A phenylalanine on one of the helices of GlpE, a thiosulfate sulfurtransferase from Gammaproteobacteria, is the landmark of this site. Aliphatic side chains accompany it, and a cluster of acidic residues lies along a neighbouring helix. The binder is a nanobody of 119 residues, numbered sequentially along the chain rather than by an antibody scheme. Nobody has measured binding here; every structure and effect comes from computational prediction.

The target: MKKFSTVTVTGMPELLAADDALLLDCRLLRDYREGHIENAMHAHDDLVESLIKKADKATPLVIYCYHGHSSEHLAELFGNFGFQNVYSVEGGYARWLESRPPA

The starting nanobody: QVQLVESGGGLVQAGGSLRLSCAASGITSDFTIQGWYRQAPGKERELVAGILIRIDITYYADSVKGRFTISRDNAKNTVYLQMNSLKPEDTAVYYCAARRSFIIGEYYWGQGTQVTVSS

Here is the predicted structure of the unmutated complex.
């Protein structure tokens, strides 16, 4: 049984409206620094461990990678440690970039 | 170069016990997670148990909770899986696995060890 759900880029704002929701970027740190979704935290190893140790398991976690595949691995990990509201973003950062309005 | 070598598999009657070992060699000091996975014929590989090495927190699949215990001997770079109250449904090839990061890189896998539970 899957321990996480998926969400579309257009569905993200509703999930992120919760005051305690976290947006996690699990791409490489270099790519995160070059550009990332507003308010995303880089899911480096220390942050992941800290969340597993300390965060309320009801905290909504919205996780994206490059294309929506690697983020499912991290989402499953959080689900295995009891997080109740874990989402992997379909299409990842690439789909989010495509969805932005033209300048 | 990293090698993971499983041992301890075998044939056992239902209700019995086995202890699996996974010896790791090579550069292993920066592993973040080690665990055990299993794959039964015709099924996908599934997590059995894991340990977050740096913070010493363990996790178990629902199907094995209360029966299996994962532990780690840091001095020997060895992870163990104590399997008690074994059932025919536990029959599978058991693989040791490790990663250096939660999000980057590949799993390191052992060769697998067969566990067969009769009756």
């Amino acid at each position: 049984m899957k321990k996480f759900s998926t969400v579309t880029v257009t569905g993200m704002p509703e999930l992120l409206a919760a005051d305690d929701a976290l947006l996690l970027d699990c791409r490489l740190l270099r790519d995160y620094r070059e550009g990332h979704i507003e308010n995303a935290m880089h899911a480096h190893d220390d942050l992941v461990e800290s969340l597993i140790k300390k965060a309320d398991k009801a905290t909504p976690l919205v996780i994206y990678c490059y294309h929506g595949h690697s983020s499912e691995h991290l989402a499953e990990l959080f689900g295995n440690f009891g997080f109740q509201n874990v989402y992997s973003v379909e299409g990842g950062y690439a789909r989010w970039l495509e969805s932005r309005p033209p300048a | 170069q990293v090698q993971l070598v499983e041992s301890g598999g075998g044939l056992v009657q239902a209700g019995g016990s086995l202890r699996l070992s996974c010896a790791a060699s090579g550069i292993t000091s920066d592993f973040t997670i080690q665990g055990w996975y299993r794959q039964a014929p015709g099924k996908e590989r599934e997590l059995v148990a894991g340990i977050l090495i740096r913070i010493d927190i363990t996790y178990y699949a629902d199907s094995v909770k209360g029966r299996f215990t994962i532990s780690r001997d840091n001095a020997k770079n060895t992870v163990y899986l104590q399997m008690n109250s074994l059932k025919p449904e536990d029959t599978a090839v058991y693989y040791c696995a490790a990663r250096r990061s939660f999000i980057i890189g590949e799993y390191y896998w052992g060769q697998g060890t067969q566990v067969t539970v009769s009756s």

At the outset, CDR2 covers the target's Phe81, Ile52 and Lys53, and its Arg54 forms salt bridges with the target's Asp46 and Glu49. CDR3 lies across the target's Asp45, Val48 and Leu77 and reaches on to Cys26 and Ala43. Each design is made from the best one so far, the parent, and compared with it.

We begin with R54F and Y59H together, both in CDR2. Arg54 makes the salt bridges just described, and Tyr59 rests against the target's Asn80 and Phe81. The prediction for the pair: a much worse binder. His59 keeps the tyrosine's partners, but Phe54 finds no stable contact, and the binder's Leu52 leaves the target's Ile52. Taking a positive charge away from an acidic patch is the likelier cause, though the two mutations cannot be separated. The parent stays.

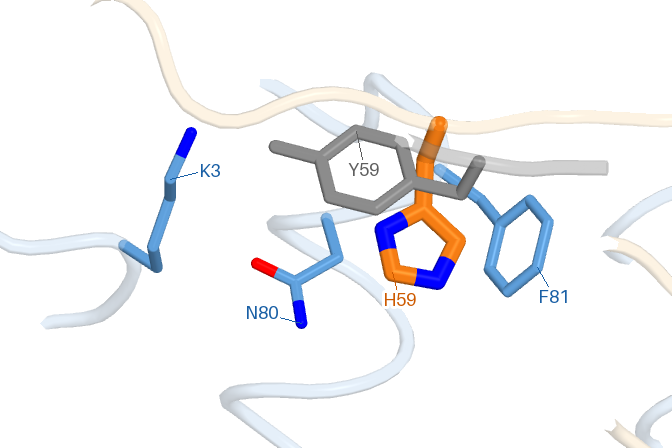
Y59H beside the target's Lys3, Asn80 and Phe81, with the old side chain gray, the new one orange and target residues blue. Dashes in these pictures mark polar contacts in a single prediction; the description keeps to bonds found in a majority of the models.

S101W replaces a CDR3 serine that hydrogen-bonds to the target's Asp45. Here the mutation keeps predicted binding steady. The tryptophan leans against Asp45 instead, and the binder's Tyr59 picks up the target's Leu77. The hydrogen bond seems dispensable, or at least replaceable, and we keep the serine.

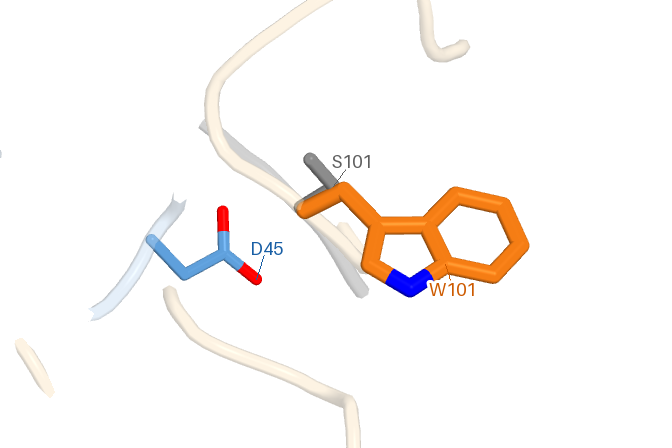
S101W next to the target's Asp45.

The next design combines T32V in CDR1 with G105P in CDR3. Thr32 only grazes the target's Asp45 and Glu49, and Gly105 has no consistent partner. With both mutations, the modelled hold on the target tightens. Val32 remains peripheral, while Pro105 meets the target's His73 and the binder's Ile103 gains His44 on the target, although the Ser101 hydrogen bond to Asp45 goes. Proline in place of glycine may stiffen CDR3 in a useful shape, but neither mutation is tested alone. This becomes the parent.

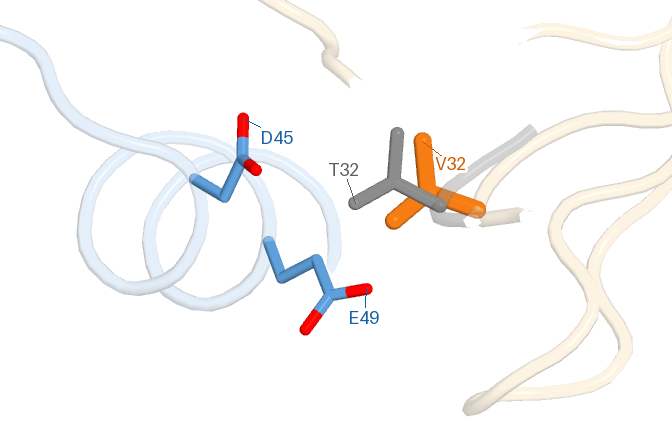
T32V near the target's Asp45 and Glu49.

I33M and F102K come as a pair. Ile33, in CDR1, brushes the target's Leu77. Phe102, in CDR3, lies against the target's Asp45, Val48, Glu49 and Leu77, and hydrogen-bonds to Asp45 through its backbone. The computed result: a far worse binder. The model cannot place this nanobody with any confidence, so there are no new contacts to read. I suspect the charged lysine set against valine and leucine, but the methionine may contribute. Both are dropped.

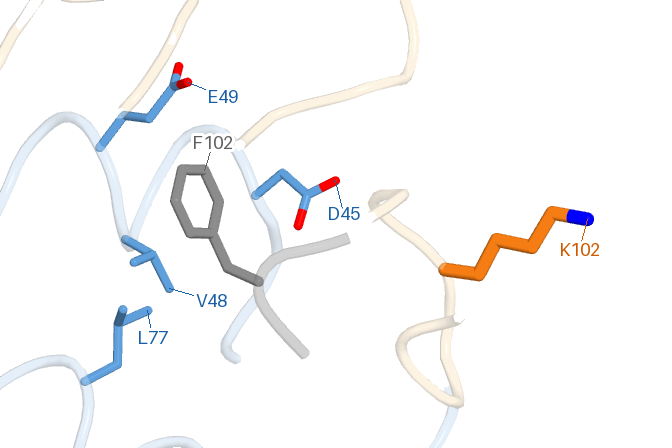
F102K, laid onto the parent's pose, among the target's Asp45, Val48, Glu49 and Leu77.

L52H alters the CDR2 leucine that touches the target's Ile52 and Phe81. Here predicted binding stays about level. The histidine keeps Phe81 and trades Ile52 for Glu49. Elsewhere the binder's Arg54 loses its bridge to Asp46, while its Ser101 regains the hydrogen bond to Asp45 and its Phe102 reaches the target's Ile52. Gains and losses appear to cancel, and the leucine stays.

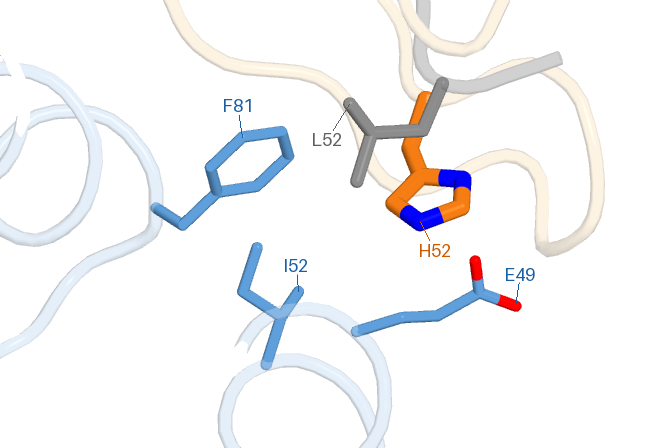
L52H with the target's Glu49, Ile52 and Phe81.

R100H changes a CDR3 arginine that has only a glancing contact with the target's Asp45. With R100H, the modelled hold is essentially unchanged. The histidine is just as marginal, and although the binder's Ile103 slips from the target's His44 and Leu74, no cost shows. The arginine's charge is probably doing little at this distance. The parent stands.

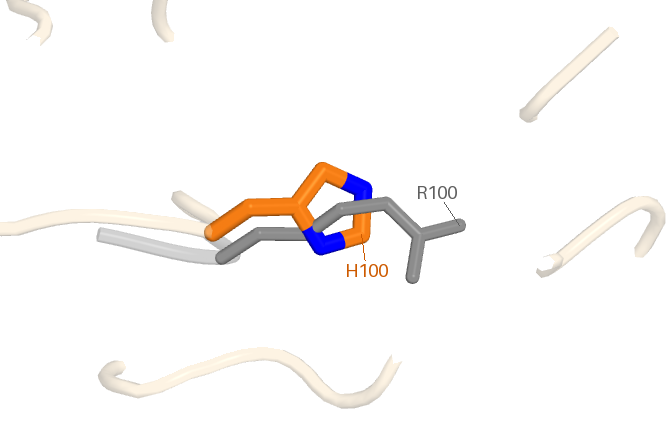
R100H, with no target residue near enough to be drawn.

I57E puts a carboxylate in CDR2, where the parent's isoleucine lies against the target's Ile52 and Phe81. The prediction: a better binder. Glu57 keeps Phe81 but lets go of Ile52, and the binder's Tyr59 adds the target's Leu77. The nearby Lys53 of the target might welcome a negative charge, but no salt bridge appears, so the contacts do not really explain the gain. I57E is carried forward.

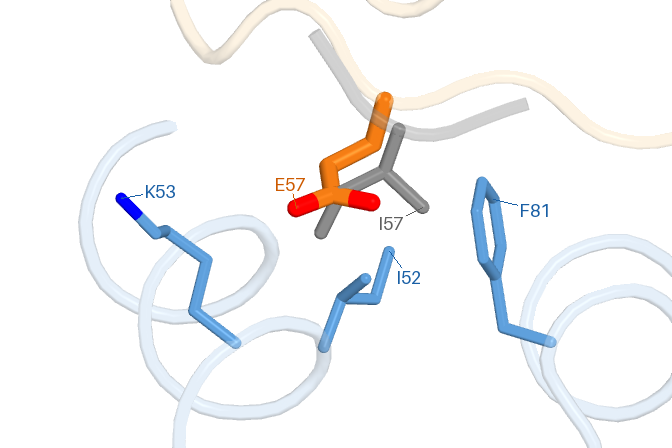
I57E beside the target's Ile52, Lys53 and Phe81.

V32K returns to CDR1, where the valine skims the target's Asp45. Here the mutation leaves expected binding where it was. The lysine does reach Asp45 and forms a salt bridge with it. An ion pair at the rim presumably earns little more than it costs to pull both charges away from water. We keep the valine.

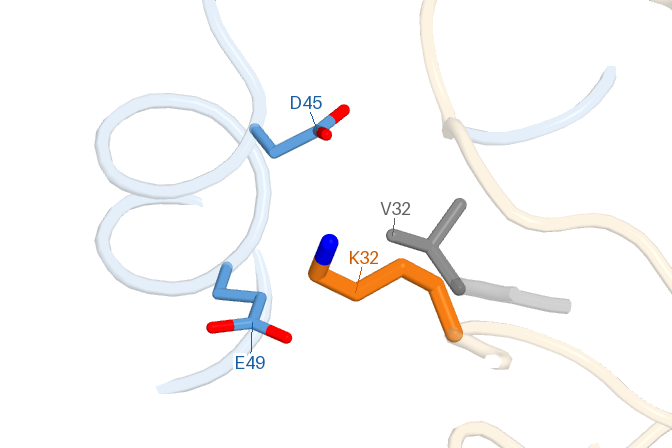
V32K near the target's Asp45 and Glu49.

F102L swaps the CDR3 ring that sits among the target's Asp45, Val48, Glu49 and Leu77 for an aliphatic side chain. With F102L, the predicted hold on the target tightens. Leucine keeps all the same partners, along with the backbone hydrogen bond to Asp45. The contacts therefore offer no explanation, though a smaller hydrophobic group may settle more comfortably between the helices. This is the new parent.

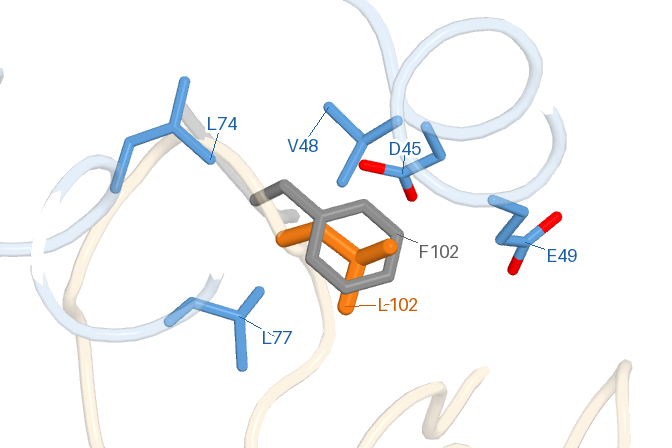
F102L among the target's Asp45, Val48, Glu49, Leu74 and Leu77.

L102R then replaces that leucine, which has acidic Asp45 and Glu49 as well as nonpolar Val48 and Leu77 for neighbours on the target. The modelled outcome: a much worse binder. Arginine forms salt bridges to both acids, but the backbone hydrogen bond disappears, the binder's Ile103 leaves the target's Ala43, and a bridge the parent has from framework Asp62 to the target's Lys3 breaks. As the design with lysine hinted, this spot seems to need a hydrophobic occupant despite the acids around it. Leu102 stays.

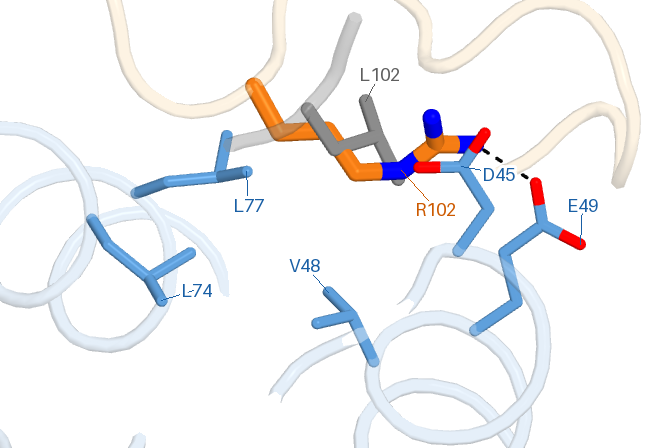
L102R among the target's Asp45, Val48, Glu49, Leu74 and Leu77.

L52V shortens the binder's leucine facing the target's Ile52 and Phe81. Here the mutation keeps computed binding steady. Valine touches only Phe81, and the binder's Glu57 takes up the contact with the target's Ile52. The leucine's full reach is apparently not required, but nothing is gained and the parent is retained.

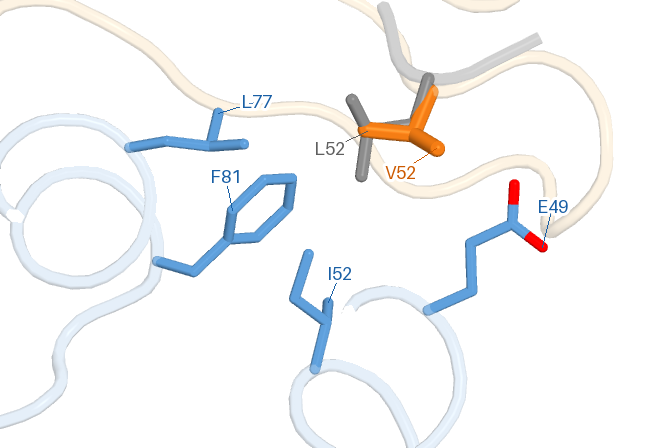
L52V with the target's Glu49, Ile52, Leu77 and Phe81.

V32I lengthens the CDR1 valine at the fringe of the target's Asp45. With V32I, the predicted hold is about the same. Isoleucine makes fuller contact with Asp45, but a hydrocarbon has little to offer a carboxylate. Given that lysine also made no difference, position 32 looks permissive. The valine remains.

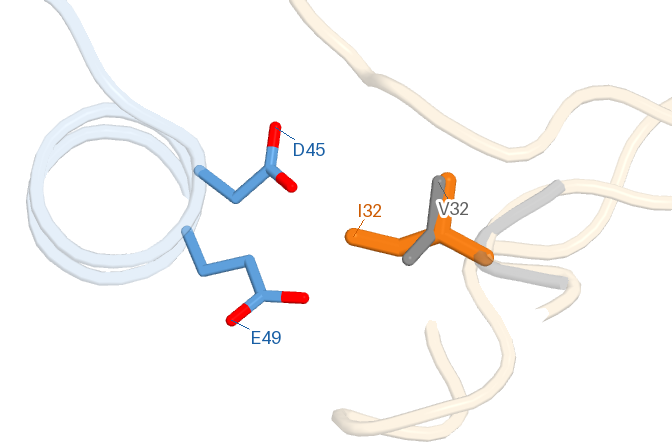
V32I near the target's Asp45 and Glu49.

L52R brings a long, charged side chain to where the binder's leucine meets the target's Ile52 and Phe81. The prediction: a far worse binder. The arginine keeps Phe81 and bridges to Glu49, but the binder's Arg54 loses Asp46, its Tyr59 loses Leu77 and its Ile103 loses Cys26. Histidine also cost the Asp46 bridge without harm, so that loss alone is unlikely to be the reason. More probably the arginine's length and charge unsettle both loops. It is discarded.

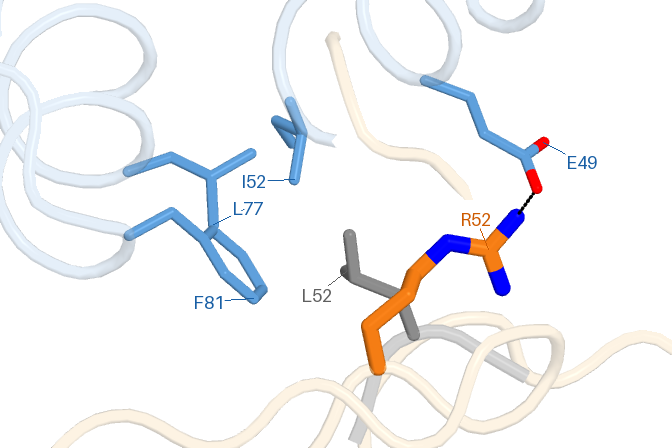
L52R with the target's Glu49, Ile52, Leu77 and Phe81.

I103L moves a single methyl branch in CDR3, on an isoleucine that nestles against the target's Cys26, Ala43, His44 and Leu74. Here the mutation lowers predicted binding sharply. Leucine retains only Cys26. Since the two side chains match in size and are similarly hydrophobic, I read this as a requirement for shape, with the beta-branched isoleucine fitting a recess that leucine cannot. We keep the isoleucine.

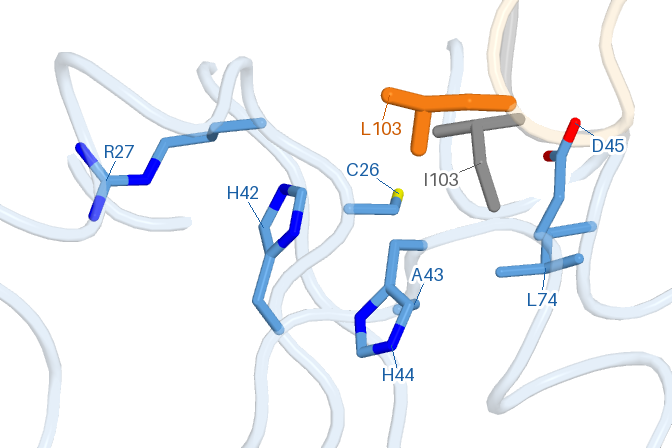
I103L surrounded by target residues including Cys26, Ala43, His44 and Leu74.

I103E offers a carboxylate in place of the same isoleucine, against the target's Cys26, Ala43, His44 and Leu74. With I103E, the modelled hold loosens greatly. Glutamate hydrogen-bonds to the target's His42 and the binder's Pro105 gains Ser70 on the target, but all of the isoleucine's packing is gone. A polar contact seems a poor exchange for a close nonpolar fit, and the parent stands.

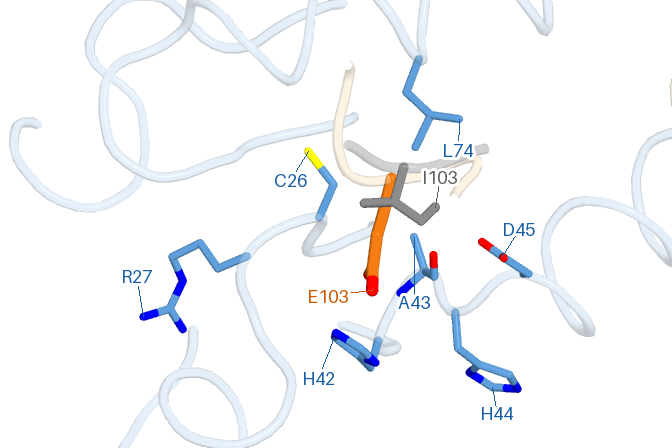
I103E surrounded by target residues including Cys26, His42, Ala43, His44 and Leu74.

T58I changes a CDR2 threonine that just brushes the target's Phe81. The computed result: no real change in binding. Isoleucine engages the ring no better. The binder's Glu57 gains the target's Ile52, while the Tyr59 contact with Leu77 and the Asp62 bridge to Lys3 lapse, which suggests that neither is essential. The mutation is not kept.

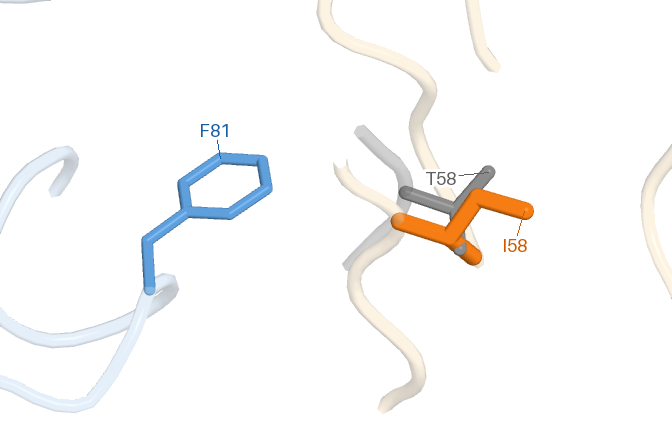
T58I beside the target's Phe81.

T58N gives the same threonine, at the edge of the target's Phe81, a polar replacement. Here too predicted binding holds steady. Asparagine is equally remote from the ring and nothing else shifts. With polar and nonpolar residues faring alike, this side chain probably lies outside the working interface. Thr58 stays.

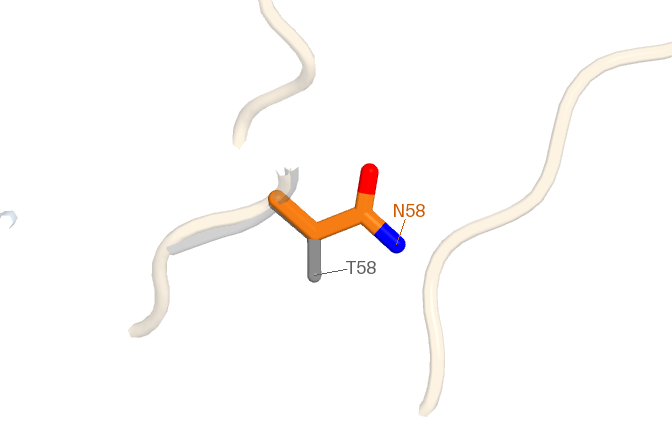
T58N, with no target residue close enough to show.

L52I substitutes an isomer for the binder's leucine next to the target's Ile52 and Phe81. With L52I, the expected hold is unchanged. Like valine, the new side chain keeps Phe81 and gives up the target's Ile52. Branching appears to matter far less here than at binder position 103, and the leucine is retained.

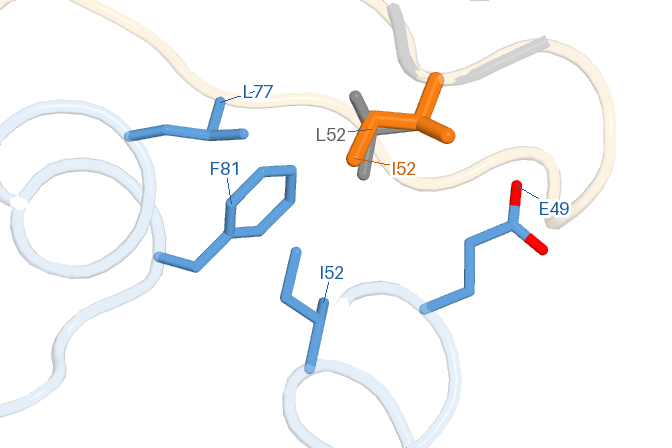
L52I with the target's Glu49, Ile52, Leu77 and Phe81.

L52N and Y59V alter CDR2 together. Leu52 touches the target's Ile52 and Phe81, while Tyr59 spans its Leu77, Asn80 and Phe81. The prediction for the pair: a worse binder. Asn52 abandons both hydrophobic partners to hydrogen-bond with the target's Glu49, and Val59 keeps Asn80 and Phe81 but falls short of Leu77. The binder's Ile103 also loses Cys26. Thinner cover over the nonpolar patch is a plausible cause, although I cannot assign it to either mutation. Neither is kept.

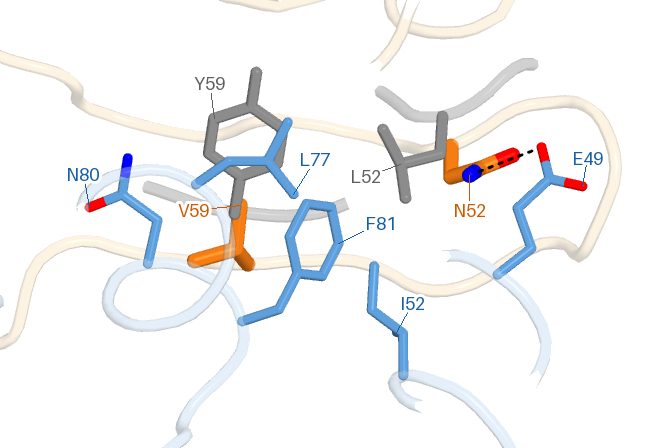
L52N and Y59V with the target's Glu49, Ile52, Leu77, Asn80 and Phe81.

The best design overall therefore carries T32V, I57E, F102L and G105P. It is predicted to bind far better than the starting nanobody, and its interface is modelled with confidence.

Its sequence: QVQLVESGGGLVQAGGSLRLSCAASGITSDFVIQGWYRQAPGKERELVAGILIRIDETYYADSVKGRFTISRDNAKNTVYLQMNSLKPEDTAVYYCAARRSLIIPEYYWGQGTQVTVSS

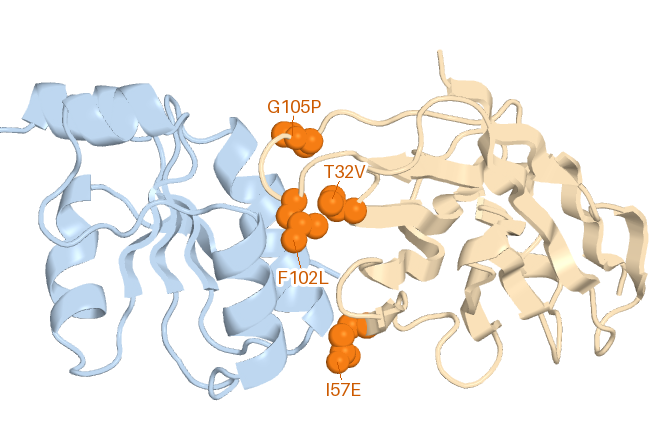
The whole final complex, with the target pale blue, the binder pale orange and side chains that differ from the start as orange spheres.

What the predictions favor against this target is, above all, a closely fitting hydrophobic pair in CDR3. Position 102 wants a nonpolar side chain against the target's Val48 and Leu77, leucine more than phenylalanine, with its backbone hydrogen-bonded to Asp45. Position 103 wants isoleucine against the target's Cys26, Ala43, His44 and Leu74, and even leucine is a poor substitute. Proline at 105, on the target's His73, belongs to the favored design, though its benefit is seen only together with Val32.

In CDR2, the predictions favor covering the target's Phe81 with a moderately sized, uncharged residue at binder position 52 and with glutamate at 57. Arg54, facing the target's Asp46 and Glu49, and Tyr59, over Leu77, Asn80 and Phe81, are worth keeping, although each is changed only alongside another mutation. Binder positions 32, 58, 100 and 101 tolerate the substitutions tried. The thing to avoid is chasing the target's acids at the expense of packing: arginine at 52 or 102 gains salt bridges, yet in both places predicted binding falls steeply.